Reshaping a minibinder against a fibrillarin-like methyltransferase

The binder covers a patch of the fibrillarin-like rRNA/tRNA 2'-O-methyltransferase from Pyrobaculum calidifontis where a helix runs through a loop into a strand. The patch offers hydrophobic side chains and exposed backbone, with charged residues around them.

Target sequence: MSIEVVEVRPHELHYGVYVVRFEDGTERLATRNLTPGRRVYGERLIKWEGVEYREWNPYRSKLAAAILNGLKLVPIREGTHMLYLGAASGTTPSHISDIVGERGLIYSVEFSPRVFREFMEKLVDQGRRNVIPILGDARFPYQYAHYIKGVDVVYIDVAQPAQAKILADNADYFLKPGGYVMLVIKAMSIDVTAPATETFKQEINTLKERGFDVLETVHLEPYDTAHAMVIARK

The 63-residue starting binder: NKLLRMLEEADGGDDSPVVEEEDDTPQQKLFRRVLREYKRYRKEGASDDALDAYKAYARALAQ

Folding the sequences together gives this model.
């Protein structure tokens, strides 16, 4: 149970992502803790050479799963401004908060007041000053368009059908020229009766019809069944 | 507008506690929550971008 850390090294491809090697030879992803001493979702805190890291659980974060499954293009770096749709419990946003740092910014849109309050408690109340939680409905970006400046990335993972349309509509309002979109496709969110392959094809076609160039798709098994992450650019 | 005046005072450096009102609507409760975070982040030295974003959100909620 008490498996010791033997190394922490930067990820070869992805800014702000680290690989933790344990004495049993296993490796885990991590990010550098923006709020030292504090957890978001019960994750392991790792001290290495004077720096504190947060273990990044791929069973709790689809972005972590995508990176472990070979995602090459993660368009997130220090200072990135992101619109995050469907922040839920805040697991993935908290690791992105670590990566973008104090000079970055994450606008997090959440529809459910109860989930919104949990997000506030886990991230904002714990001192993450680069997260701006917004109680809102991602289907209607005009309702919050007035107070969000342009962003470098739009990320979506919502429990709604037609996520590509929601993503593209938000990108029309907020995405800077040359910016990226990141879409998590769920079979159950889109059409519980359609095969996952057909659902993925429909969502990708929607992005292409809206003018996006799909750059990469990574399936998330075994971390998340019937899900894929798609990276695109307009 | 009382809520907009509160925001203007906070932007001007007022750091008095934000007090809940019993008859606040859900939107007014959210305004006060966001204003409290704005004051806290200002005091703790958050980035200009974060402060601008919280201020813009608070202004929207005050209307």
């Amino acid at each position: 149970m008490s498996i010791e850390v033997v190394e922490v090294r930067p990820h070869e491809l992805h800014y702000g992502v680290y690989v933790v090697r344990f004495e049993d030879g296993t490796e885990r992803l991590a990010t550098r803790n923006l709020t030292p001493g504090r957890r978001v979702y019960g994750e392991r805190l790792i001290k290495w050479e004077g720096v504190e890291y947060r273990e990044w659980n791929p069973y709790r974060s689809k972005l972590a799963a995508a990176i472990l499954n070979g995602l090459k293009l993660v368009p997130i770096r220090e200072g990135t401004h992101m619109l995050y749709l469907g922040a839920a419990s805040g697991t993935t946003p908290s690791h992105i908060s670590d990566i973008v740092g104090e000079r970055g910014l994450i606008y997090s849109v959440e529809f459910s007041p109860r989930v919104f309050r949990e997000f506030m408690e886990k991230l904002v109340d714990q001192g993450r000053r680069n997260v701006i939680p917004i109680l809102g409905d991602a289907r209607f970006p005009y309702q919050y368009a007035h107070y969000i400046k342009g962003v470098d990335v739009v990320y979506i993972d919502v429990a709604q059908p037609a996520q590509a349309k929601i993503l593209a509509d938000n990108a029309d309002y907020f995405l800077k020229p040359g910016g990226y979109v990141m879409l998590v496709i769920k079979a159950m969110s889109i059409d519980v009766t359609a095969p996952a392959t057909e659902t993925f094809k429909q969502e990708i076609n929607t992005l292409k019809e809206r003018g996006f160039d799909v750059l990469e798709t990574v399936h998330l098994e075994p971390y998340d069944t019937a899900h894929a992450m798609v990276i695109a650019r307009k | 507008n009382k809520l907009l005046r509160m925001l203007e005072e906070a932007d001007g450096g007022d750091d008095s506690p934000v007090v809940e009102e019993e008859d606040d609507t859900p939107q007014q409760k959210l305004f006060r929550r966001v204003l409290r975070e704005y004051k806290r982040y200002r005091k703790e030295g958050a980035s200009d971008d974060a402060l601008d974003a919280y201020k813009a959100y608070a202004r929207a909620l005050a209307q």

Every structure and binding outcome here is a prediction, with no experimental measurement behind it.

The binder's second helix lies along target residues F116 to R129, while its third covers the target's V131 to L135 strand and Y147. Each design adds replacements to the best binder so far, called the reference, and is compared with it.

The first design is Y41D+A50E. Binder Y41 rests on target V124 and R129 and hydrogen-bonds to the R128 backbone, while A50 grazes target L105, R129 and I132. The design comes out far behind in the prediction, with no reliable pose. Losing a ring and bringing two acids near hydrophobic surface are both plausible causes.

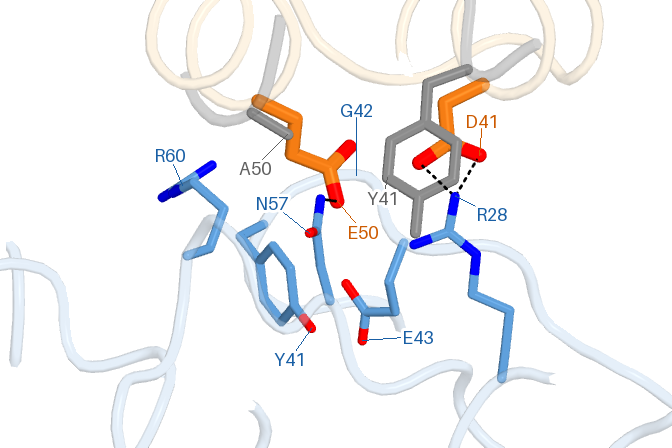
Y41D+A50E, with the old binder overlaid on the new pose near target R28, E43 and R60; old side chains are gray, new ones orange and target residues blue. In every panel, a dashed line is a polar contact in that particular model; the discussion ignores those that don't recur across predictions.

A50Y+Y54W enlarges that same alanine along with Y54, which touches target I132 and P133 and hydrogen-bonds to the V131 backbone. The prediction puts it far behind. No convincing pose emerges, perhaps because there is too little room for both larger side chains.

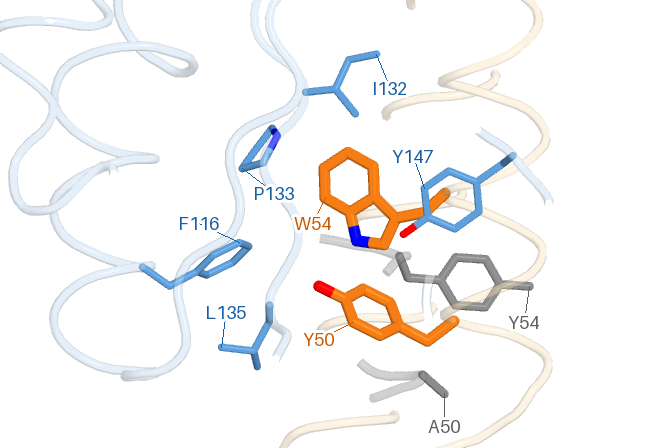
A50Y+Y54W, with the old binder overlaid on the new pose near target F116, I132 and P133.

In D52Q+Y57L, the original aspartate brushes target K149, and the tyrosine lies against I134 and Y147 while bonding to the L135 backbone. This design comes out behind. Q52 has no lasting contact, L57 reaches only target P133, and binder Y41 loosens too. Leucine probably cannot replace the tyrosine's reach and hydroxyl.

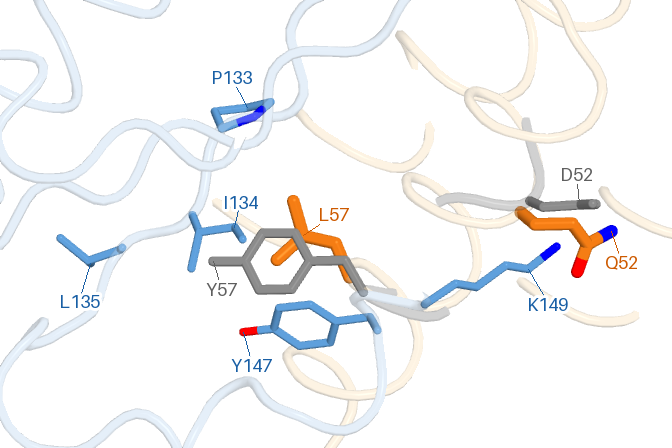
D52Q+Y57L beside target P133, L135, Y147 and K149.

Y41F+D49A removes the hydroxyl from Y41, which bonds to the target's R128 backbone, and trims D49, which bonds to target H81. It comes out ahead in the prediction and becomes the reference. F41 sits against target V124, G127 and R129, while A49 only skims H81 and L105. A purely nonpolar ring may suit this loop, though the pair alone cannot assign credit.

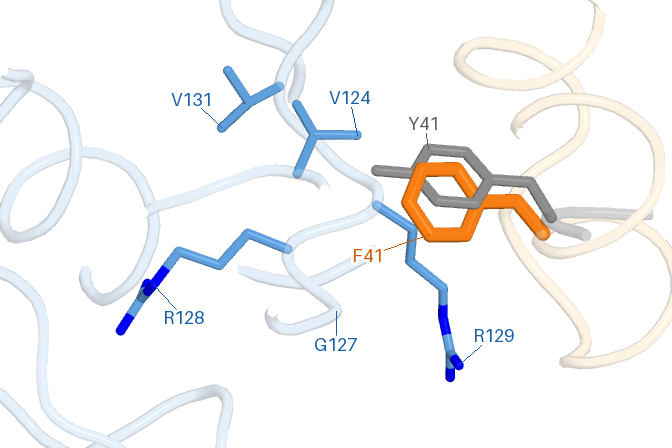
Y41F among target V124, G127 and R129.

R40T+Y57W changes two residues that hydrogen-bond to target backbone, R40 at D125 and Y57 at L135. The result falls far behind, without a dependable pose. Threonine is probably too short to reach, and tryptophan lacks the hydroxyl while needing more room.

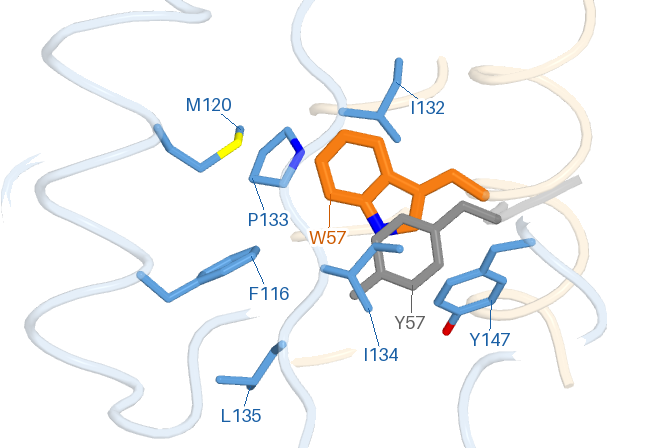
Y57W with target I134, L135 and Y147.

F41W+A50S enlarges the ring on target V124, G127 and R129 and adds a hydroxyl to the alanine near L105. The prediction is about level, so the reference stays. W41 keeps the same partners and S50 bonds to the target's R129 backbone, but the added contact brings no clear benefit.

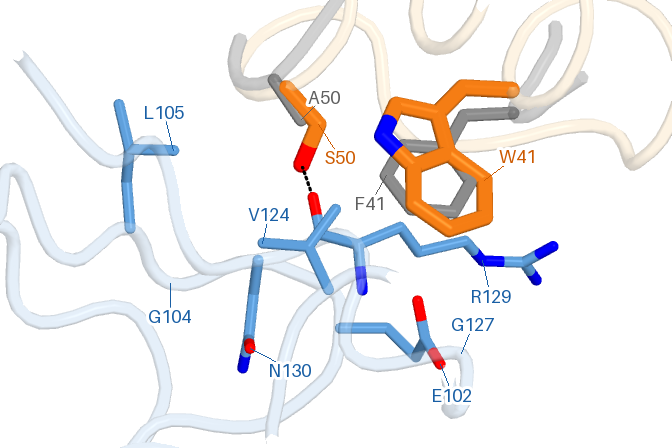
F41W+A50S near target L105, V124 and R129.

In R32Y+E37A, the arginine has no regular target partner, while the glutamate touches target V124 and sits close to the acidic D125. This design edges slightly ahead and is carried forward. Y32 stays off the target and A37 just grazes V124, so relief of charge repulsion is the likeliest explanation.

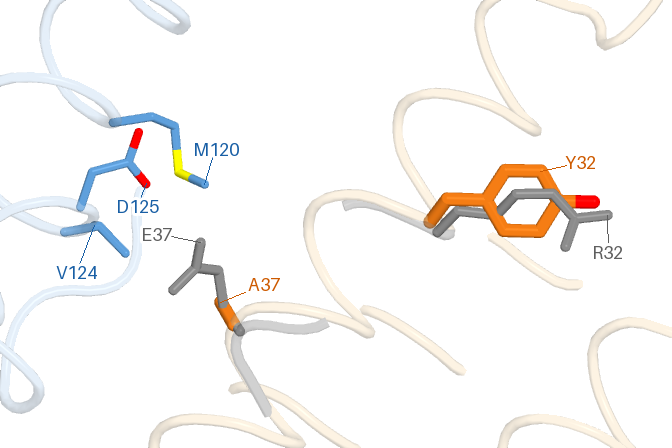
R32Y+E37A with target M120, V124 and D125.

Y54W+Y57R replaces the tyrosines bonded to the target backbone at V131 and L135. It probably comes out behind. Both new side chains still lie on the strand, but their backbone bonds shift to R129 and P133, and binder L30 loses target L135. The original bonds may seat the helix better.

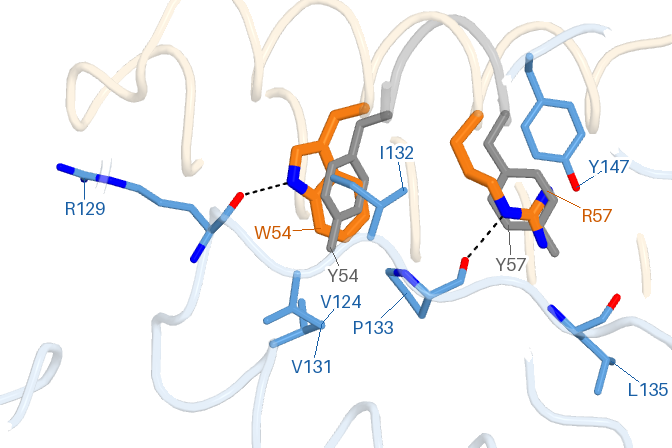
Y54W+Y57R along target R129, V131, P133 and L135.

V19E+A49D alters a loop valine with no stable target contact and the alanine skimming target H81 and L105. It finishes about even and is not kept. D49 regains its bond to H81, which suggests that this bond matters little.

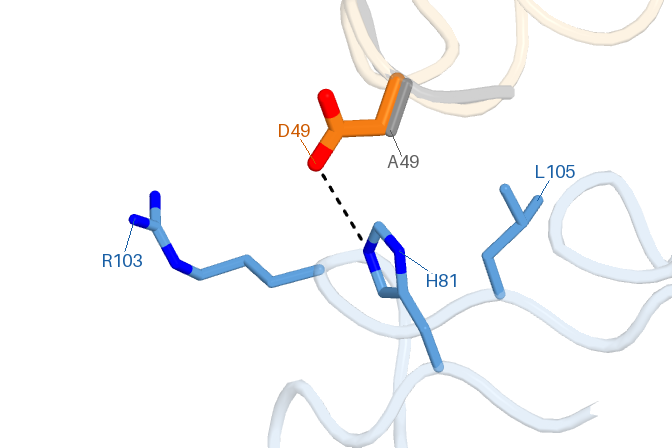
A49D beside target H81, R103 and L105.

E44Q+G45Y centers on target R129, which forms a salt bridge and a backbone hydrogen bond with E44 and lightly touches G45. The prediction places it behind. Q44 keeps the hydrogen bond but loses the charge pairing, a likely cost, and Y45 gains no real contact.

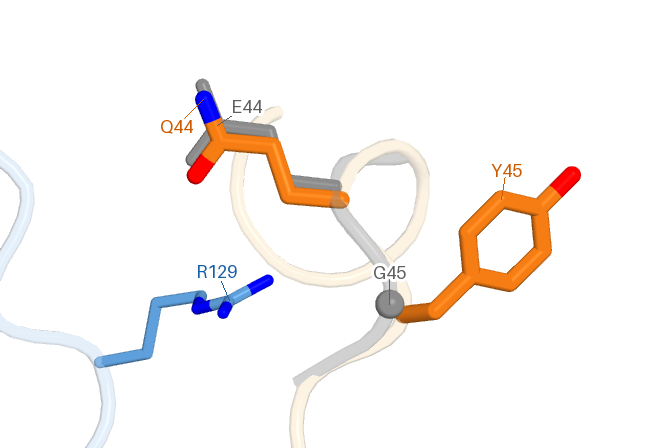
E44Q+G45Y around target R129.

A50H+Y54V enlarges the alanine near target L105 and R129 and shortens the tyrosine that meets V131 and I132. It lands far behind, with no trustworthy pose. Crowding at position 50, loss of the tyrosine's backbone bond, or both could be responsible.

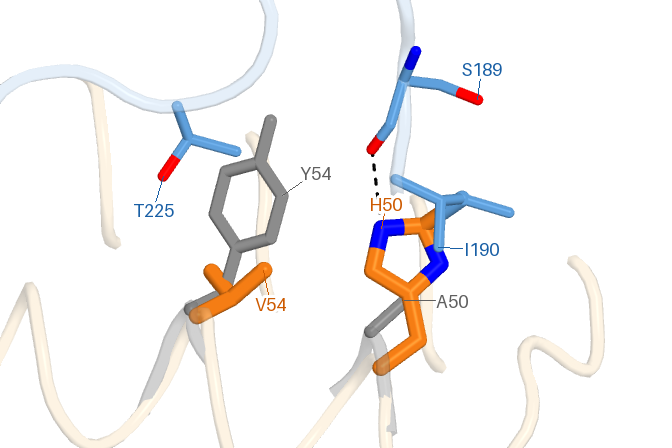
A50H+Y54V, with the old binder overlaid on the new pose near target S189, I190 and T225.

Q28E+F41Y changes a glutamine without a steady partner and the ring on target V124, G127 and R129. This one comes out behind. Y41 bonds to the V124 backbone, but binder R33 and E44 lose their salt bridges. The hydroxyl may shift the helix, although the new charge at 28 could contribute.

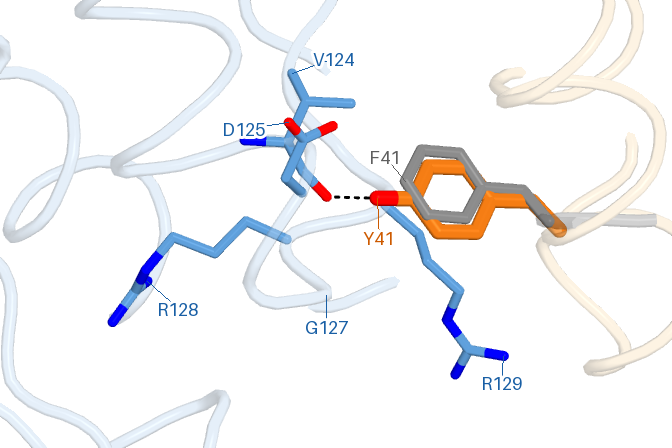
F41Y near target V124, D125 and R129.

F41W+A60L enlarges that same ring and the alanine resting on target Y147. It trails the reference in the prediction. Both positions keep their partners, but binder Y57 loses Y147 and E44 loses its salt bridge. Since W41 is tolerated alongside S50, crowding by leucine seems the likelier cause.

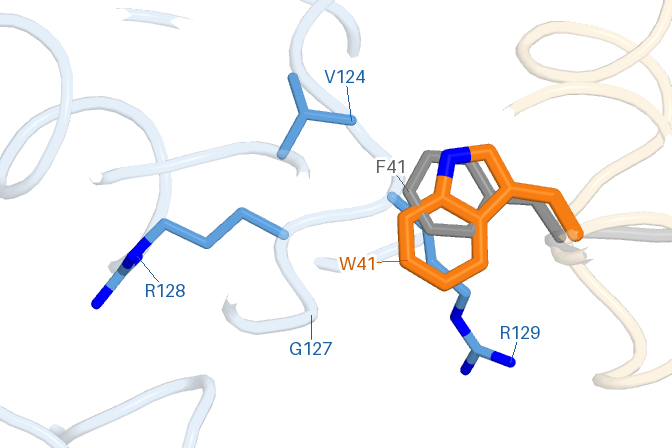
F41W against target V124, G127 and R129.

R42K+A49D swaps an arginine that makes no lasting target contact and the alanine near target H81. The prediction shows little change, and the reference stands. Again D49 bonds to H81 with no evident reward.

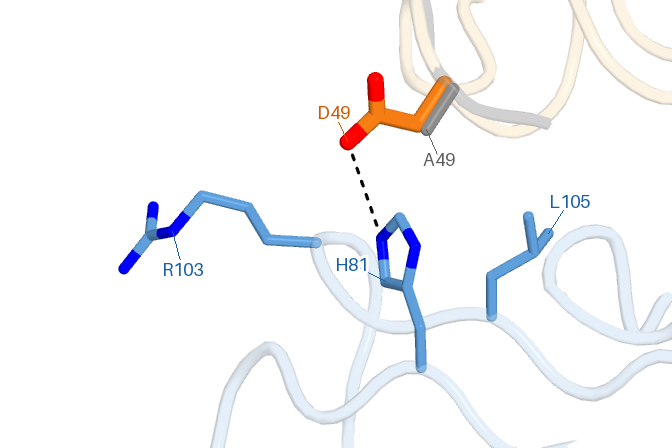
A49D with target H81 and L105.

In V34M+Y57R, the valine has no steady partner, while the tyrosine touches target I132, I134 and Y147 and bonds to the L135 backbone. The design comes out behind. M34 reaches target M120 and P133, and R57 bonds to Y147 and the P133 backbone. These gains apparently fail to offset the loss of target L135 by both position 57 and binder L30.

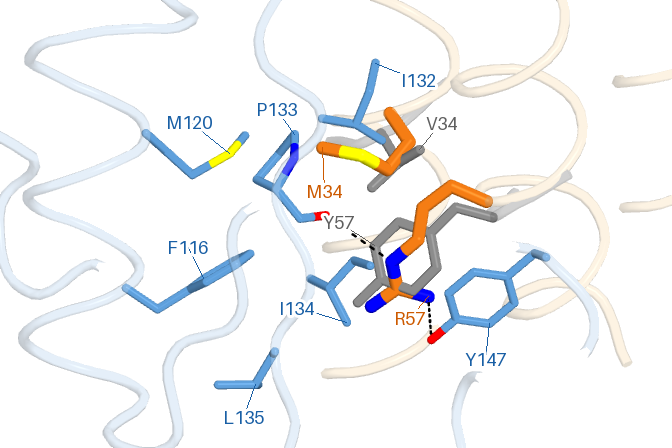
V34M+Y57R among target M120, P133, L135 and Y147.

E44Y+A46Y replaces the glutamate paired with target R129 and the loop alanine resting on that same arginine. It comes out far behind in the prediction. No reliable pose is found, plausibly because the charge pairing is lost and two large rings crowd the site.

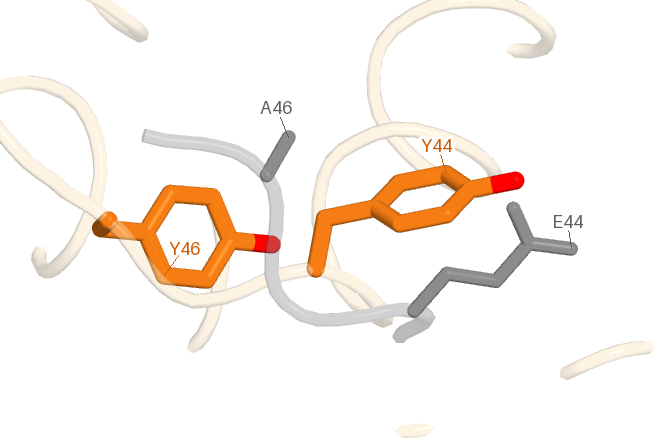
E44Y+A46Y, with the old binder overlaid on the new pose and no target residue close enough to draw.

V34I+Y57R changes the valine that lacks a regular partner and the tyrosine that meets target I132, I134, L135 and Y147. It falls behind in the prediction. I34 touches target M120, R57 makes the same contacts as it does alongside M34, and target L135 is released again. The shared arginine is the likely liability, though it is never tested alone.

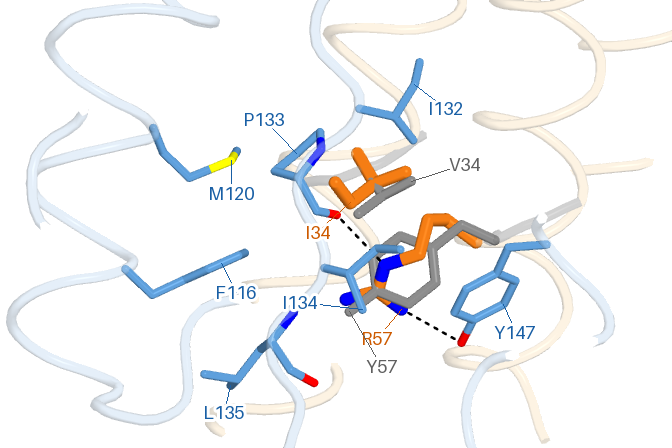
V34I+Y57R among target M120, P133, L135 and Y147.

M6L+G12A changes two residues in the binder's first helix, neither in steady contact with the target. It comes out slightly ahead and becomes the reference. The new residues also stay off the target, so contacts do not explain the gain; alanine may steady the helix better than glycine.

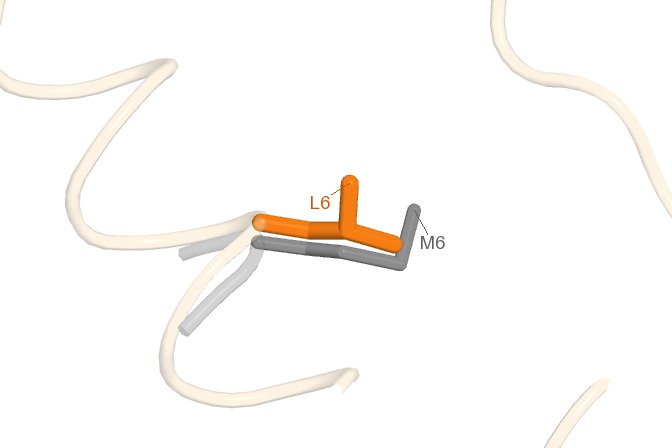
M6L, with no target residue close enough to draw.

The best design overall carries M6L+G12A+R32Y+E37A+Y41F+D49A and comes out far ahead of the start in the prediction, with a confidently modelled interface.

Its sequence: NKLLRLLEEADAGDDSPVVEEEDDTPQQKLFYRVLRAYKRFRKEGASDAALDAYKAYARALAQ

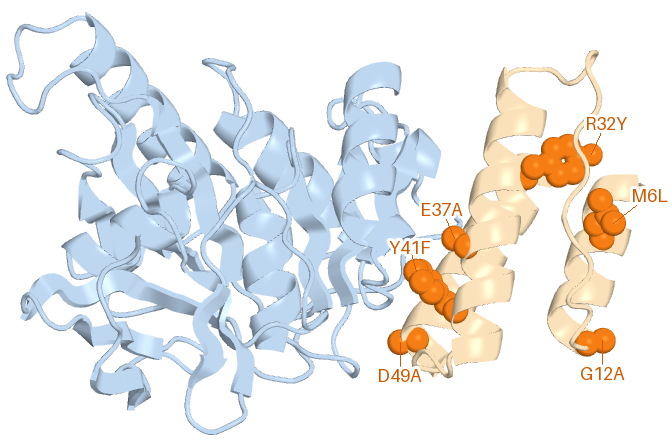
The whole complex, with the target pale blue, the binder pale orange and the changed side chains as orange spheres.

The predictions favor tyrosines at binder positions 54 and 57, lying on the target strand and bonding to its backbone at V131 and L135. They favor phenylalanine at 41 against target V124 and the following loop, with binder L30 covering target F116 and L135. Binder R33 and R40 hold target D125, while E44 and D52 pair with target R129 and K149. Alanines at 46, 50, 53, 56 and 60 appear to let the binder sit close. Since replacements come in pairs, the cautions are inferences: avoid an acid at 37 beside target D125, bulk at 46, 50 or 60, loss of the charge at 44, and replacement of either strand-binding tyrosine.